The target is a DUF4298 domain-containing protein from Novacetimonas.

Target sequence: MSSLDETFEQMQQFNRSLEEFSDVLSSTLVELTRFHDEAMAAWDNDQSSMRYNASWQELSEALNLWSTQDAPAYREFIAEKLAILEEYMEAGQ

Starting antibody Fv, with its heavy (HC) and light (LC) chains each numbered sequentially: VH: QVQLKQSGPGLVQPSQSLSITCTVSGFSLTNYNVHWVRQSPGKGLEWLGVILADGSTYYNTPFTSRLSINKDNSKSQVFFKMNSLQSNDTAIYYCARSIPSGSYYLDYWGQGTLVTVSA VL: DILLTQSPVILSVSPGERVSFSCRASQSILEYLHWYQQRTNGSPRLLIKYVDDLESGIPSRFSGSGSGTDFTLSINSVESEDIADYYCQQSLNSPLTFGAGTKLELK

A model of the two together, with the target as the first chain:
């Protein structure tokens, strides 16, 4: 088949894999948040627990932002490019 | 046994200040965060702010100029003060607890303080 | 601010029926969605955290599901003690926001 057909298939697979990764990351992040919550509740509050919690807050904020904004925007970008490529492939039969 | 007990109901004149004390038991204010939420017929449940275990405070944007939350860890008391009350501040005011991690679900609530701002 | 829209405003059911409460977020909140019960003249009471994690002491007839923007609280067999208002709340972003509530009543 044409290299355009192969490119289209590979872009589709990339977009599906990105969606699957994003879904797993989102559910895992919330699960880790639950475990972090329990650990913090069991830990007598001290300088070490506060520093550890601050590090987790920074990490989780970055991952939550990526999951809710960046990944969806990139998937939408790829979907738009796939639609344009598909139209081009159909027009140039 | 986790409890949050609030000062009683209040009648407040317009432009005056509201003060509520939340006295906690069954946990330490050095380990848990305490939030303030109000409930009114017009706006439902509305988050006002939080004082963290470490003493840091964060306020919902509309209230930053007139809300002050403080605490005394040794007395197990959290102090809520809001200035310049108007009639639309009439609501039930709650204190509520969240876990030390800063996850903001509220697992125990006070009984509420009805605040009526007279005309 | 993240808007939470609850529907319907009122649910009227017979004892023993299954009931479901809807909560829709104005943007994805992943699974940072929590449910509260408030009986007449009572304070809100945490029922479920993180969509489906039942708080200690909550009867197993309560369950939750959903992710992203669409969430459901269910009672599989309504009892008279379940007459209350039910609220959803998100904790992804400050400020915390609540839905307007759904009132559960018996026919």
């Amino acid at each position: 088949m044409s290299s355009l057909d192969e490119t289209f298939e590979q872009m589709q697979q990339f977009n599906r894999s990105l969606e699957e990764f994003s879904d797993v990351l989102s559910s895992t992040l919330v699960e880790l948040t639950r475990f972090h919550d329990e650990a913090m509740a069991a830990w007598d509050n001290d300088q070490s627990s506060m520093r550890y919690n601050a590090s987790w807050q920074e990490l989780s904020e970055a991952l939550n932002l990526w999951s809710t904004q960046d990944a969806p925007a990139y998937r939408e970008f790829i979907a738009e490019k796939l639609a344009i490529l598909e139209e081009y492939m159909e027009a140039g039969q | 046994q986790v409890q949050l007990k609030q000062s009683g109901p209040g009648l407040v004149q317009p432009s005056q200040s509201l003060s509520i004390t939340c006295t906690v038991s069954g946990f330490s204010l050095t380990n848990y965060n305490v939030h303030w939420v109000r409930q009114s017929p017009g706006k439902g449940l509305e988050w006002l702010g939080v004082i963290l275990a470490d003493g840091s405070t964060y306020y919902n944007t509309p209230f930053t100029s007139r809300l002050s939350i403080n605490k005394d860890n040794s007395k197990s008391q959290v102090f809520f003060k809001m200035n310049s009350l108007q009639s639309n501040d009439t609501a039930i005011y709650y204190c509520a607890r969240s876990i030390p991690s800063g996850s903001y679900y509220l697992d125990y609530w006070g009984q509420g303080t009805l605040v009526t701002v007279s005309a | 601010d993240i808007l939470l829209t609850q529907s319907p405003v009122i649910l009227s059911v017979s004892p023993g029926e299954r009931v479901s409460f809807s909560c829709r977020a104005s943007q994805s909140i992943l699974e940072y969605l929590h449910w509260y019960q408030q009986r007449t003249n009572g304070s809100p009471r945490l029922l479920i955290k993180y969509v489906d994690d039942l708080e200690s002491g909550i009867p197993s007839r309560f369950s939750g599901s959903g992710s992203g923007t669409d969430f459901t609280l269910s009672i599989n067999s309504v009892e008279s003690e379940d007459i209350a208002d039910y609220y959803c709340q998100q904790s992804l972003n400050s400020p915390l926001t609540f839905g307007a509530g759904t009132k559960l009543e018996l026919k």

Every structure here is computed, and every binding outcome is inferred from those structures rather than measured.

## Round 1

What do LC S28→L and LC Y32→F do?

Together they are predicted to be neutral, so the starting sequence remains the working design. Leucine rests against target T68 and P72, where serine only grazes T68. Phenylalanine gives up the hydrogen bond to target N64 but adds contact with T33. Gain and loss may cancel.

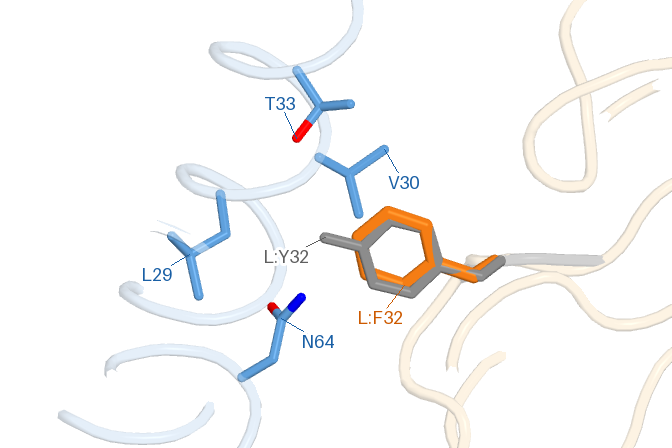
LC Y32→F, with the old side chain gray, the new one orange, and target L29, V30, T33 and N64 blue. Here and below, any dashes link polar atoms that lie close in one sampled model; a bond that most other predictions lack is treated as absent in the text.

## Round 2

What if LC Y32→F comes with HC N31→D and HC D54→N?

This set is predicted to be strongly deleterious and is discarded. Beforehand, HC N31 hydrogen-bonds to the backbone of target N45, and HC D54 brushes target M50; afterward, the antibody cannot be placed reliably. Since round 1 tolerates the phenylalanine, suspicion falls on the HC substitutions.

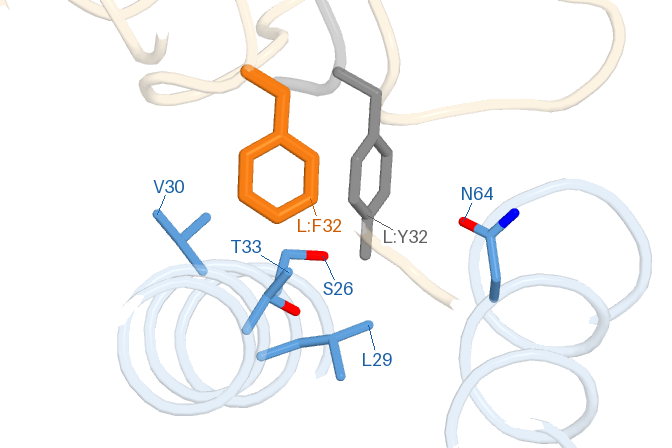
LC Y32→F beside target V30, T33 and N64.

## Round 3

How do HC S101→N and LC E31→F fare?

They are expected to reduce affinity sharply and are dropped. HC S101 hydrogen-bonds to target D37, lies against M40 and bonds to Q57 through its backbone, while LC E31 touches target V30. Asparagine may crowd the serine's site, but no dependable complex emerges to confirm this.

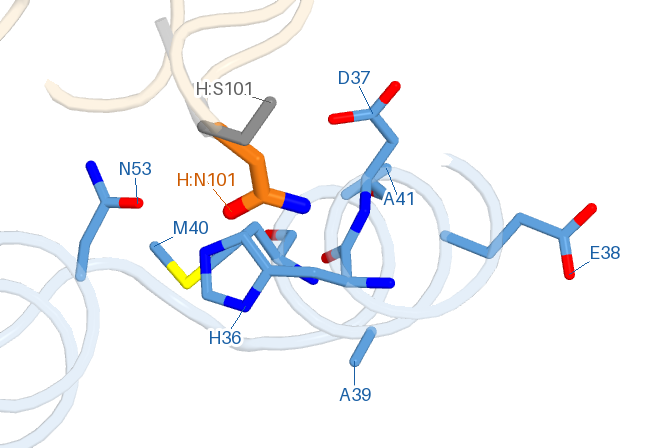
HC S101→N, overlaid on the earlier pose, near target H36, D37 and M40.

## Round 4

What follows from HC P100→G, HC Y105→R and LC Y32→S?

A large loss of affinity is predicted, and none is kept. Glycine and serine remove the rings that meet target M40 and V30, respectively, which may cost nonpolar contact. Arginine could in principle pair with nearby target D37, but the variant's placement is too uncertain to tell.

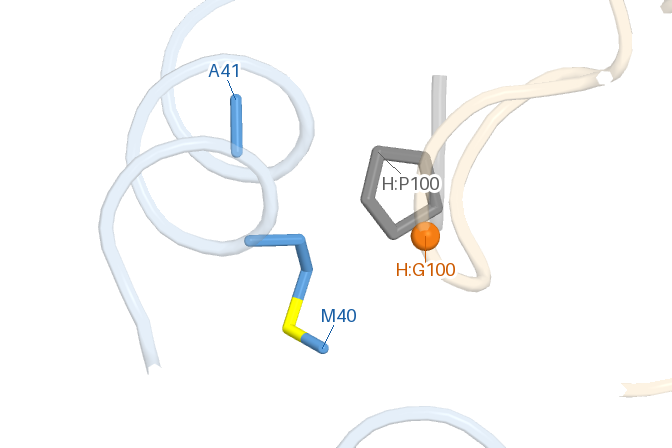
HC P100→G beside target M40 and A41.

## Round 5

What is the effect of HC N31→G with HC S101→D?

The pair is predicted to be highly deleterious and is set aside. The original residues hydrogen-bond to target N45 and D37, respectively, and the new contacts are unresolved. An aspartate beside target D37 would bring like charges together, a plausible cause.

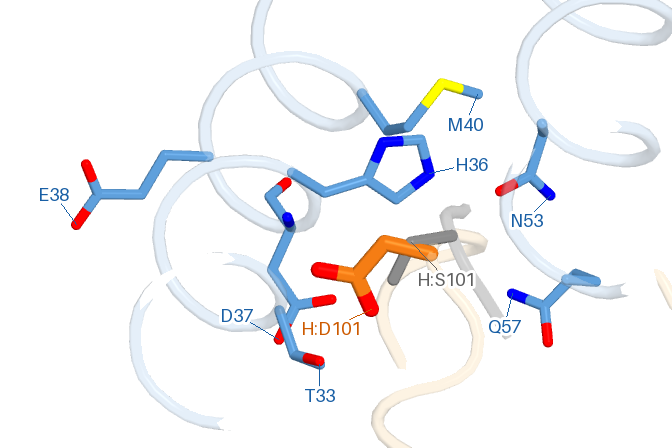
HC S101→D, superimposed on the earlier pose, near target D37, M40 and Q57.

## Round 6

What happens with HC G102→H and HC S103→K?

Predicted affinity falls steeply, so the working design stands. HC G102 lies just within reach of target Q57, and HC S103 hydrogen-bonds to target D37. No convincing bound arrangement remains. Lysine complements aspartate in charge, so the trouble may be added bulk in this loop.

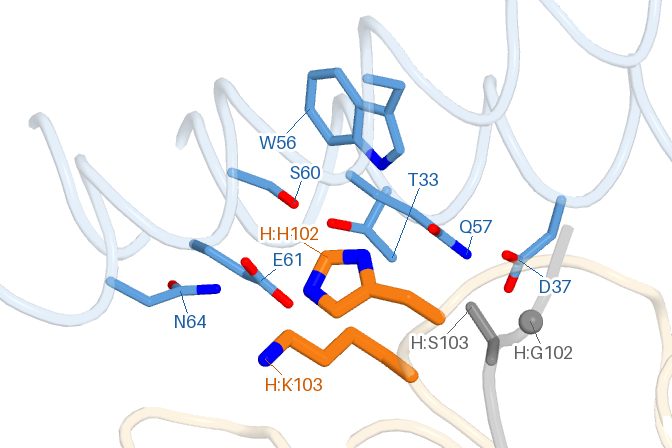
HC S103→K and HC G102→H among target D37, W56 and Q57.

## Round 7

And HC S103→R with LC D53→E?

These too are expected to reduce affinity greatly and are not retained. Arginine replaces the hydroxyl that bonds to target D37, while glutamate lengthens a side chain at the edge of target R34. The new geometry is uncertain, but a long basic residue may be a poor substitute for serine's short hydrogen bond.

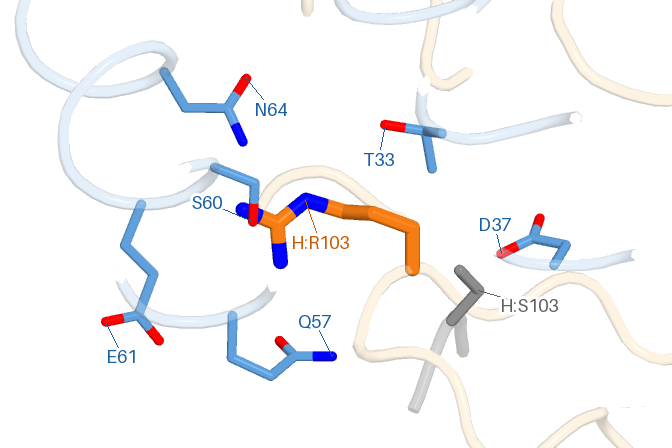
HC S103→R near target T33, D37 and Q57.

## Round 8

What comes of HC Y105→W, LC S28→L and LC L30→I?

The combination is predicted to be beneficial, and all three enter the working design. Tyrosine only skims target D37, whereas tryptophan lies against it and forms a hydrogen bond, presumably through its ring NH. LC L28 again covers target T68 and P72, and LC position 30 shifts from target N64, S67 and T68 to S26 and T68. The tryptophan is an appealing explanation, though its contribution is not isolated.

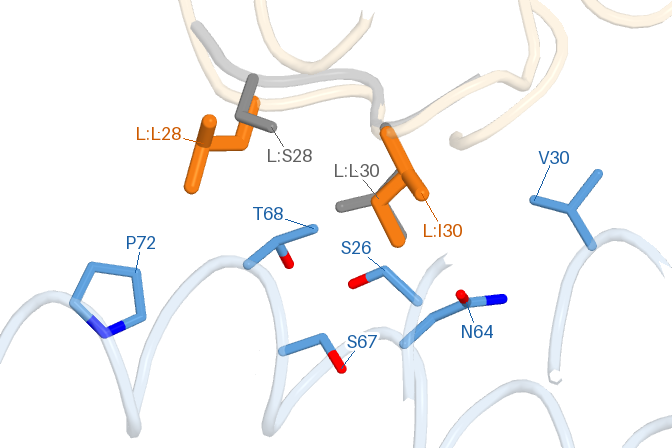
LC L30→I and LC S28→L with target S26, N64, T68 and P72.

## Round 9

How does the design respond to HC S101→Y, LC L28→D and LC Y32→T?

They are predicted to be severely deleterious and are left behind. Without a trustworthy complex, the causes are conjecture: tyrosine may be too large beside target D37 and M40, aspartate is ill suited to covering P72, and threonine may fall short of V30 and N64.

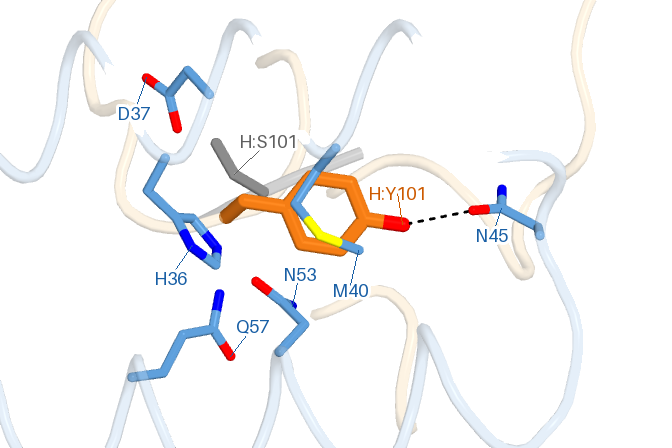
HC S101→Y beside target H36, D37 and M40.

## Round 10

Do HC N31→G and LC Y32→F change the picture?

Their predicted effect is neutral, and neither is adopted. Glycine loses the hydrogen bond to target N45, keeping only a glancing contact. Phenylalanine loses the bond to target N64 and sits against T33 and N64 instead of V30 and N64. These bonds appear dispensable, which points to HC S101→D as the likelier problem in round 5.

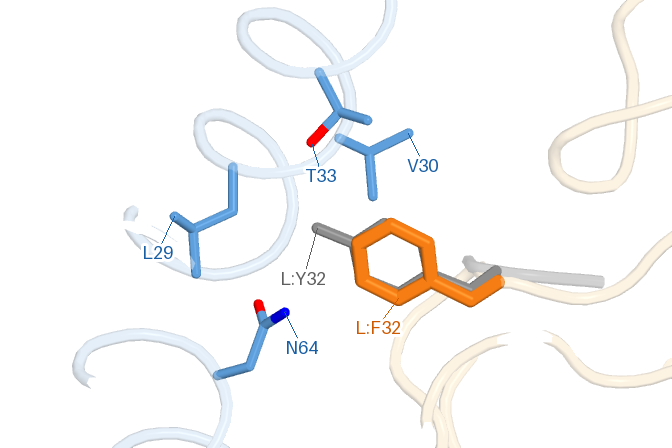
LC Y32→F among target L29, V30, T33 and N64.

## Round 11

What about LC I30→F and LC Y50→D?

Affinity is expected to drop markedly, so both are discarded. LC Y50 spans target V30, T33 and R34 and hydrogen-bonds to D37; aspartate would lose that broad surface and might repel D37. Phenylalanine may also crowd the isoleucine's site by target S26 and T68. The variant's structure is too uncertain to separate these ideas.

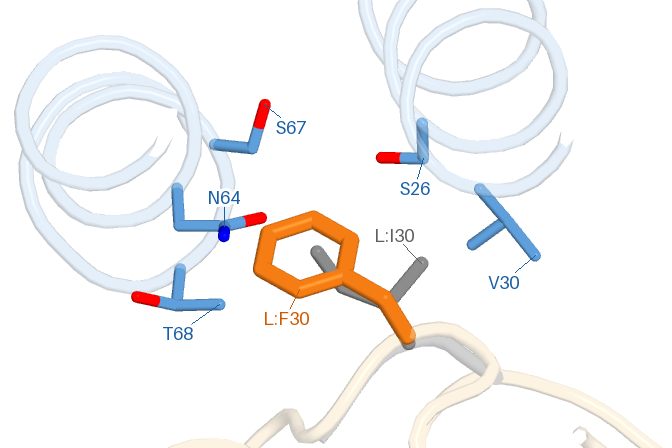
LC I30→F, placed on the earlier pose, near target S26, N64 and T68.

## Round 12

Where do HC D54→W and HC S101→K lead?

They lead to much weaker predicted binding and are not kept. HC D54 has only marginal contact with target N45 and M50, whereas HC S101 bonds to target D37 and touches M40. Neither replacement can be located with confidence, but both add considerable bulk, which may outweigh any attraction between lysine and target D37.

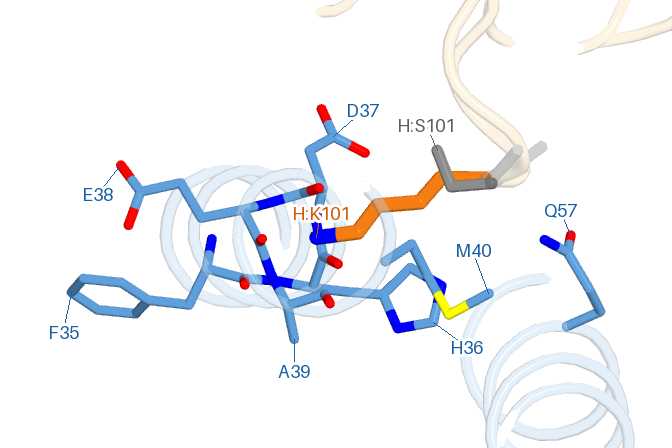
HC S101→K, overlaid on the earlier pose, beside target D37, E38 and M40.

## Round 13

What do LC E31→K and LC V51→A bring?

They are expected to enhance affinity, and both join the working design. The contacts do not explain why: lysine touches target V30 just as glutamate does, and LC position 51 has no consistent target contact before or after. The charge reversal may suit this acidic target, or alanine may help its loop settle.

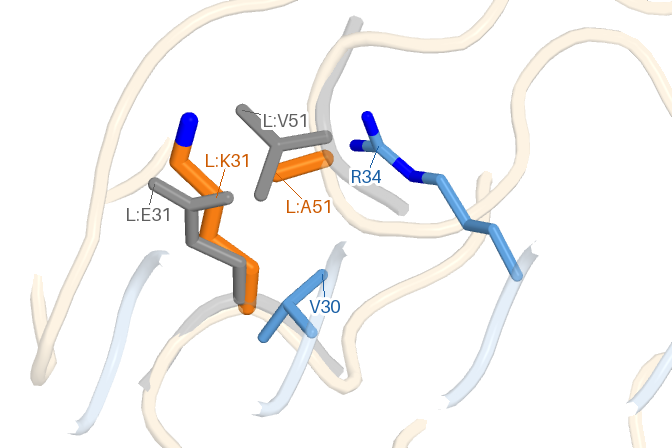
LC E31→K and LC V51→A with target V30 and R34.

## Round 14

How do HC N31→Q, HC S101→V and LC I30→V compare?

The trio is predicted to be strongly deleterious and is dropped, with no clear binding mode. Valine at HC 101 is fairly small, but it is branched and lacks the hydroxyl for target D37. The other substitutions could also disturb the bond to target N45 and the packing around S26, N64 and T68.

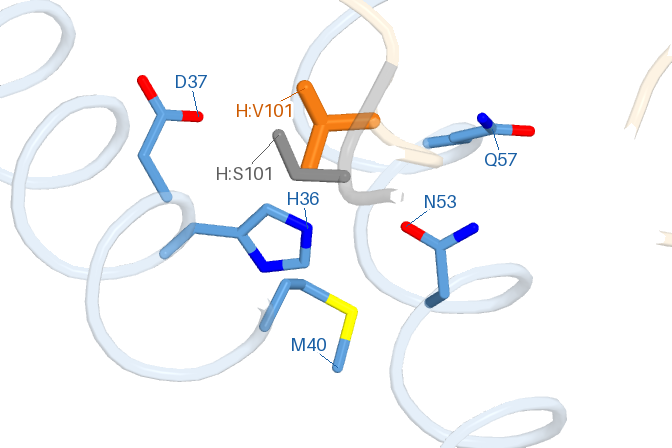
HC S101→V near target D37, M40 and Q57.

## Round 15

What results from HC S101→Y with LC K31→F?

A steep reduction in affinity is expected, leaving the working design unchanged. Aromatic rings replace the serine at target D37 and the lysine at target V30, and their contacts cannot be established. Crowding at HC 101 would fit earlier rounds, although phenylalanine at LC 31 also features in the predicted loss of round 3.

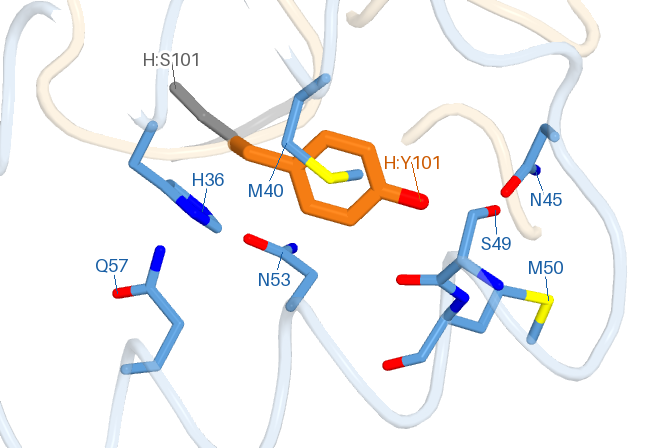
HC S101→Y, superimposed on the earlier pose, among target M40, N53 and Q57.

## Round 16

What happens under HC S101→M, HC S103→N and LC L92→T?

This set is predicted to be highly deleterious and is not carried forward. It removes the serine hydroxyls that bond to target D37 and shortens the side chain resting on target N64. No reliable complex results, and disruption around target D37 seems the likeliest reason.

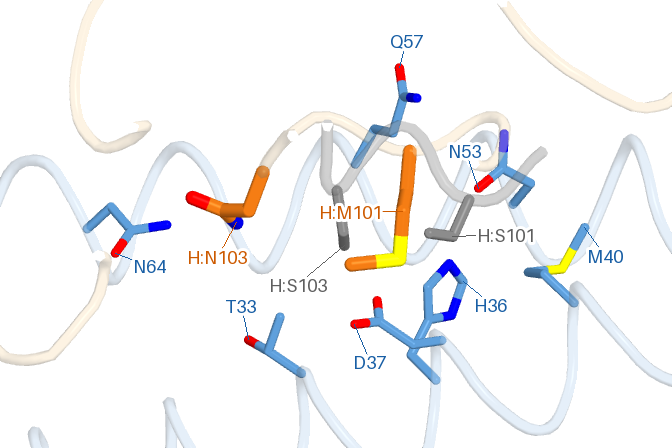
HC S101→M and HC S103→N beside target T33, D37 and M40.

## Round 17

How do HC P100→D and LC L92→N fare?

They are predicted to be beneficial, and both are kept. Aspartate trades proline's packing against target M40 for a hydrogen bond to N45, preserving the backbone bond to N53. Asparagine turns a nonpolar contact with target N64 into a hydrogen bond. Both plausibly suit these polar target residues, though neither is tested alone.

Nearby, HC N31 gains a hydrogen bond to target D44, and HC I99 moves from target D37 to M40 and A41. HC S101 loses its packing against target D37 and its backbone bond to Q57, but still hydrogen-bonds to D37.

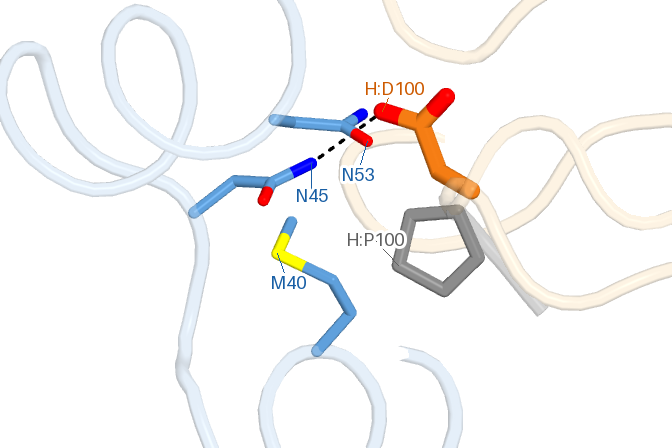
HC P100→D with target M40, N45 and N53.

## The resulting design

The best design overall combines HC P100→D and HC Y105→W with LC S28→L, LC L30→I, LC E31→K, LC V51→A and LC L92→N. Its interface is modelled with confidence, and it is predicted to be a large improvement on the start.

Its sequence: VH: QVQLKQSGPGLVQPSQSLSITCTVSGFSLTNYNVHWVRQSPGKGLEWLGVILADGSTYYNTPFTSRLSINKDNSKSQVFFKMNSLQSNDTAIYYCARSIDSGSYWLDYWGQGTLVTVSA VL: DILLTQSPVILSVSPGERVSFSCRASQLIIKYLHWYQQRTNGSPRLLIKYADDLESGIPSRFSGSGSGTDFTLSINSVESEDIADYYCQQSNNSPLTFGAGTKLELK

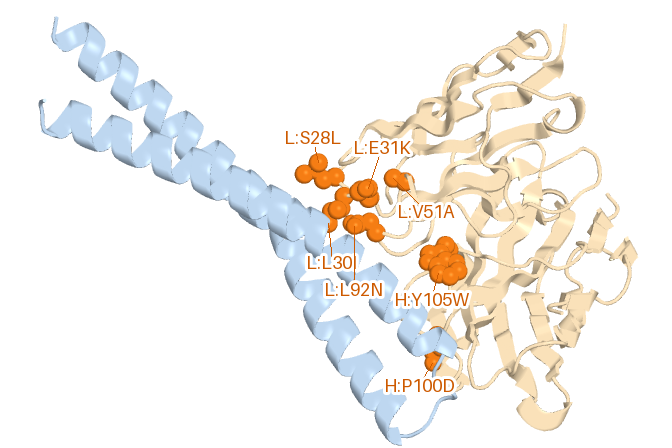
The whole final complex, with the target pale blue, the binder pale orange, and side chains that differ from the start as orange spheres.

## What does this target want from a binder?

The predictions favor uncharged hydrogen-bond donors around target D37: small serines at HC 101 and HC 103, tryptophan at HC 105 and tyrosine at LC 50. Along the target's helices they favor nonpolar cover, with HC I99 on M40 and A41, the rings of LC Y32 and LC Y50 on V30 and T33, and aliphatic LC L28 and LC I30 around T68. Polar partners appear to suit the target's asparagines, with HC D100 at N45 and LC N92 at N64. LC K31 and LC A51 are favored as a pair, while the hydrogen bonds of HC N31 and LC Y32 seem less important.

The predictions argue against replacing HC S101 or HC S103 with larger residues, whatever their charge, and against exchanging the rings at LC 32 and LC 50 for small polar side chains. Because every round changes several residues at once, each of these preferences is an inference, with the most consistent support for keeping serine at HC 101.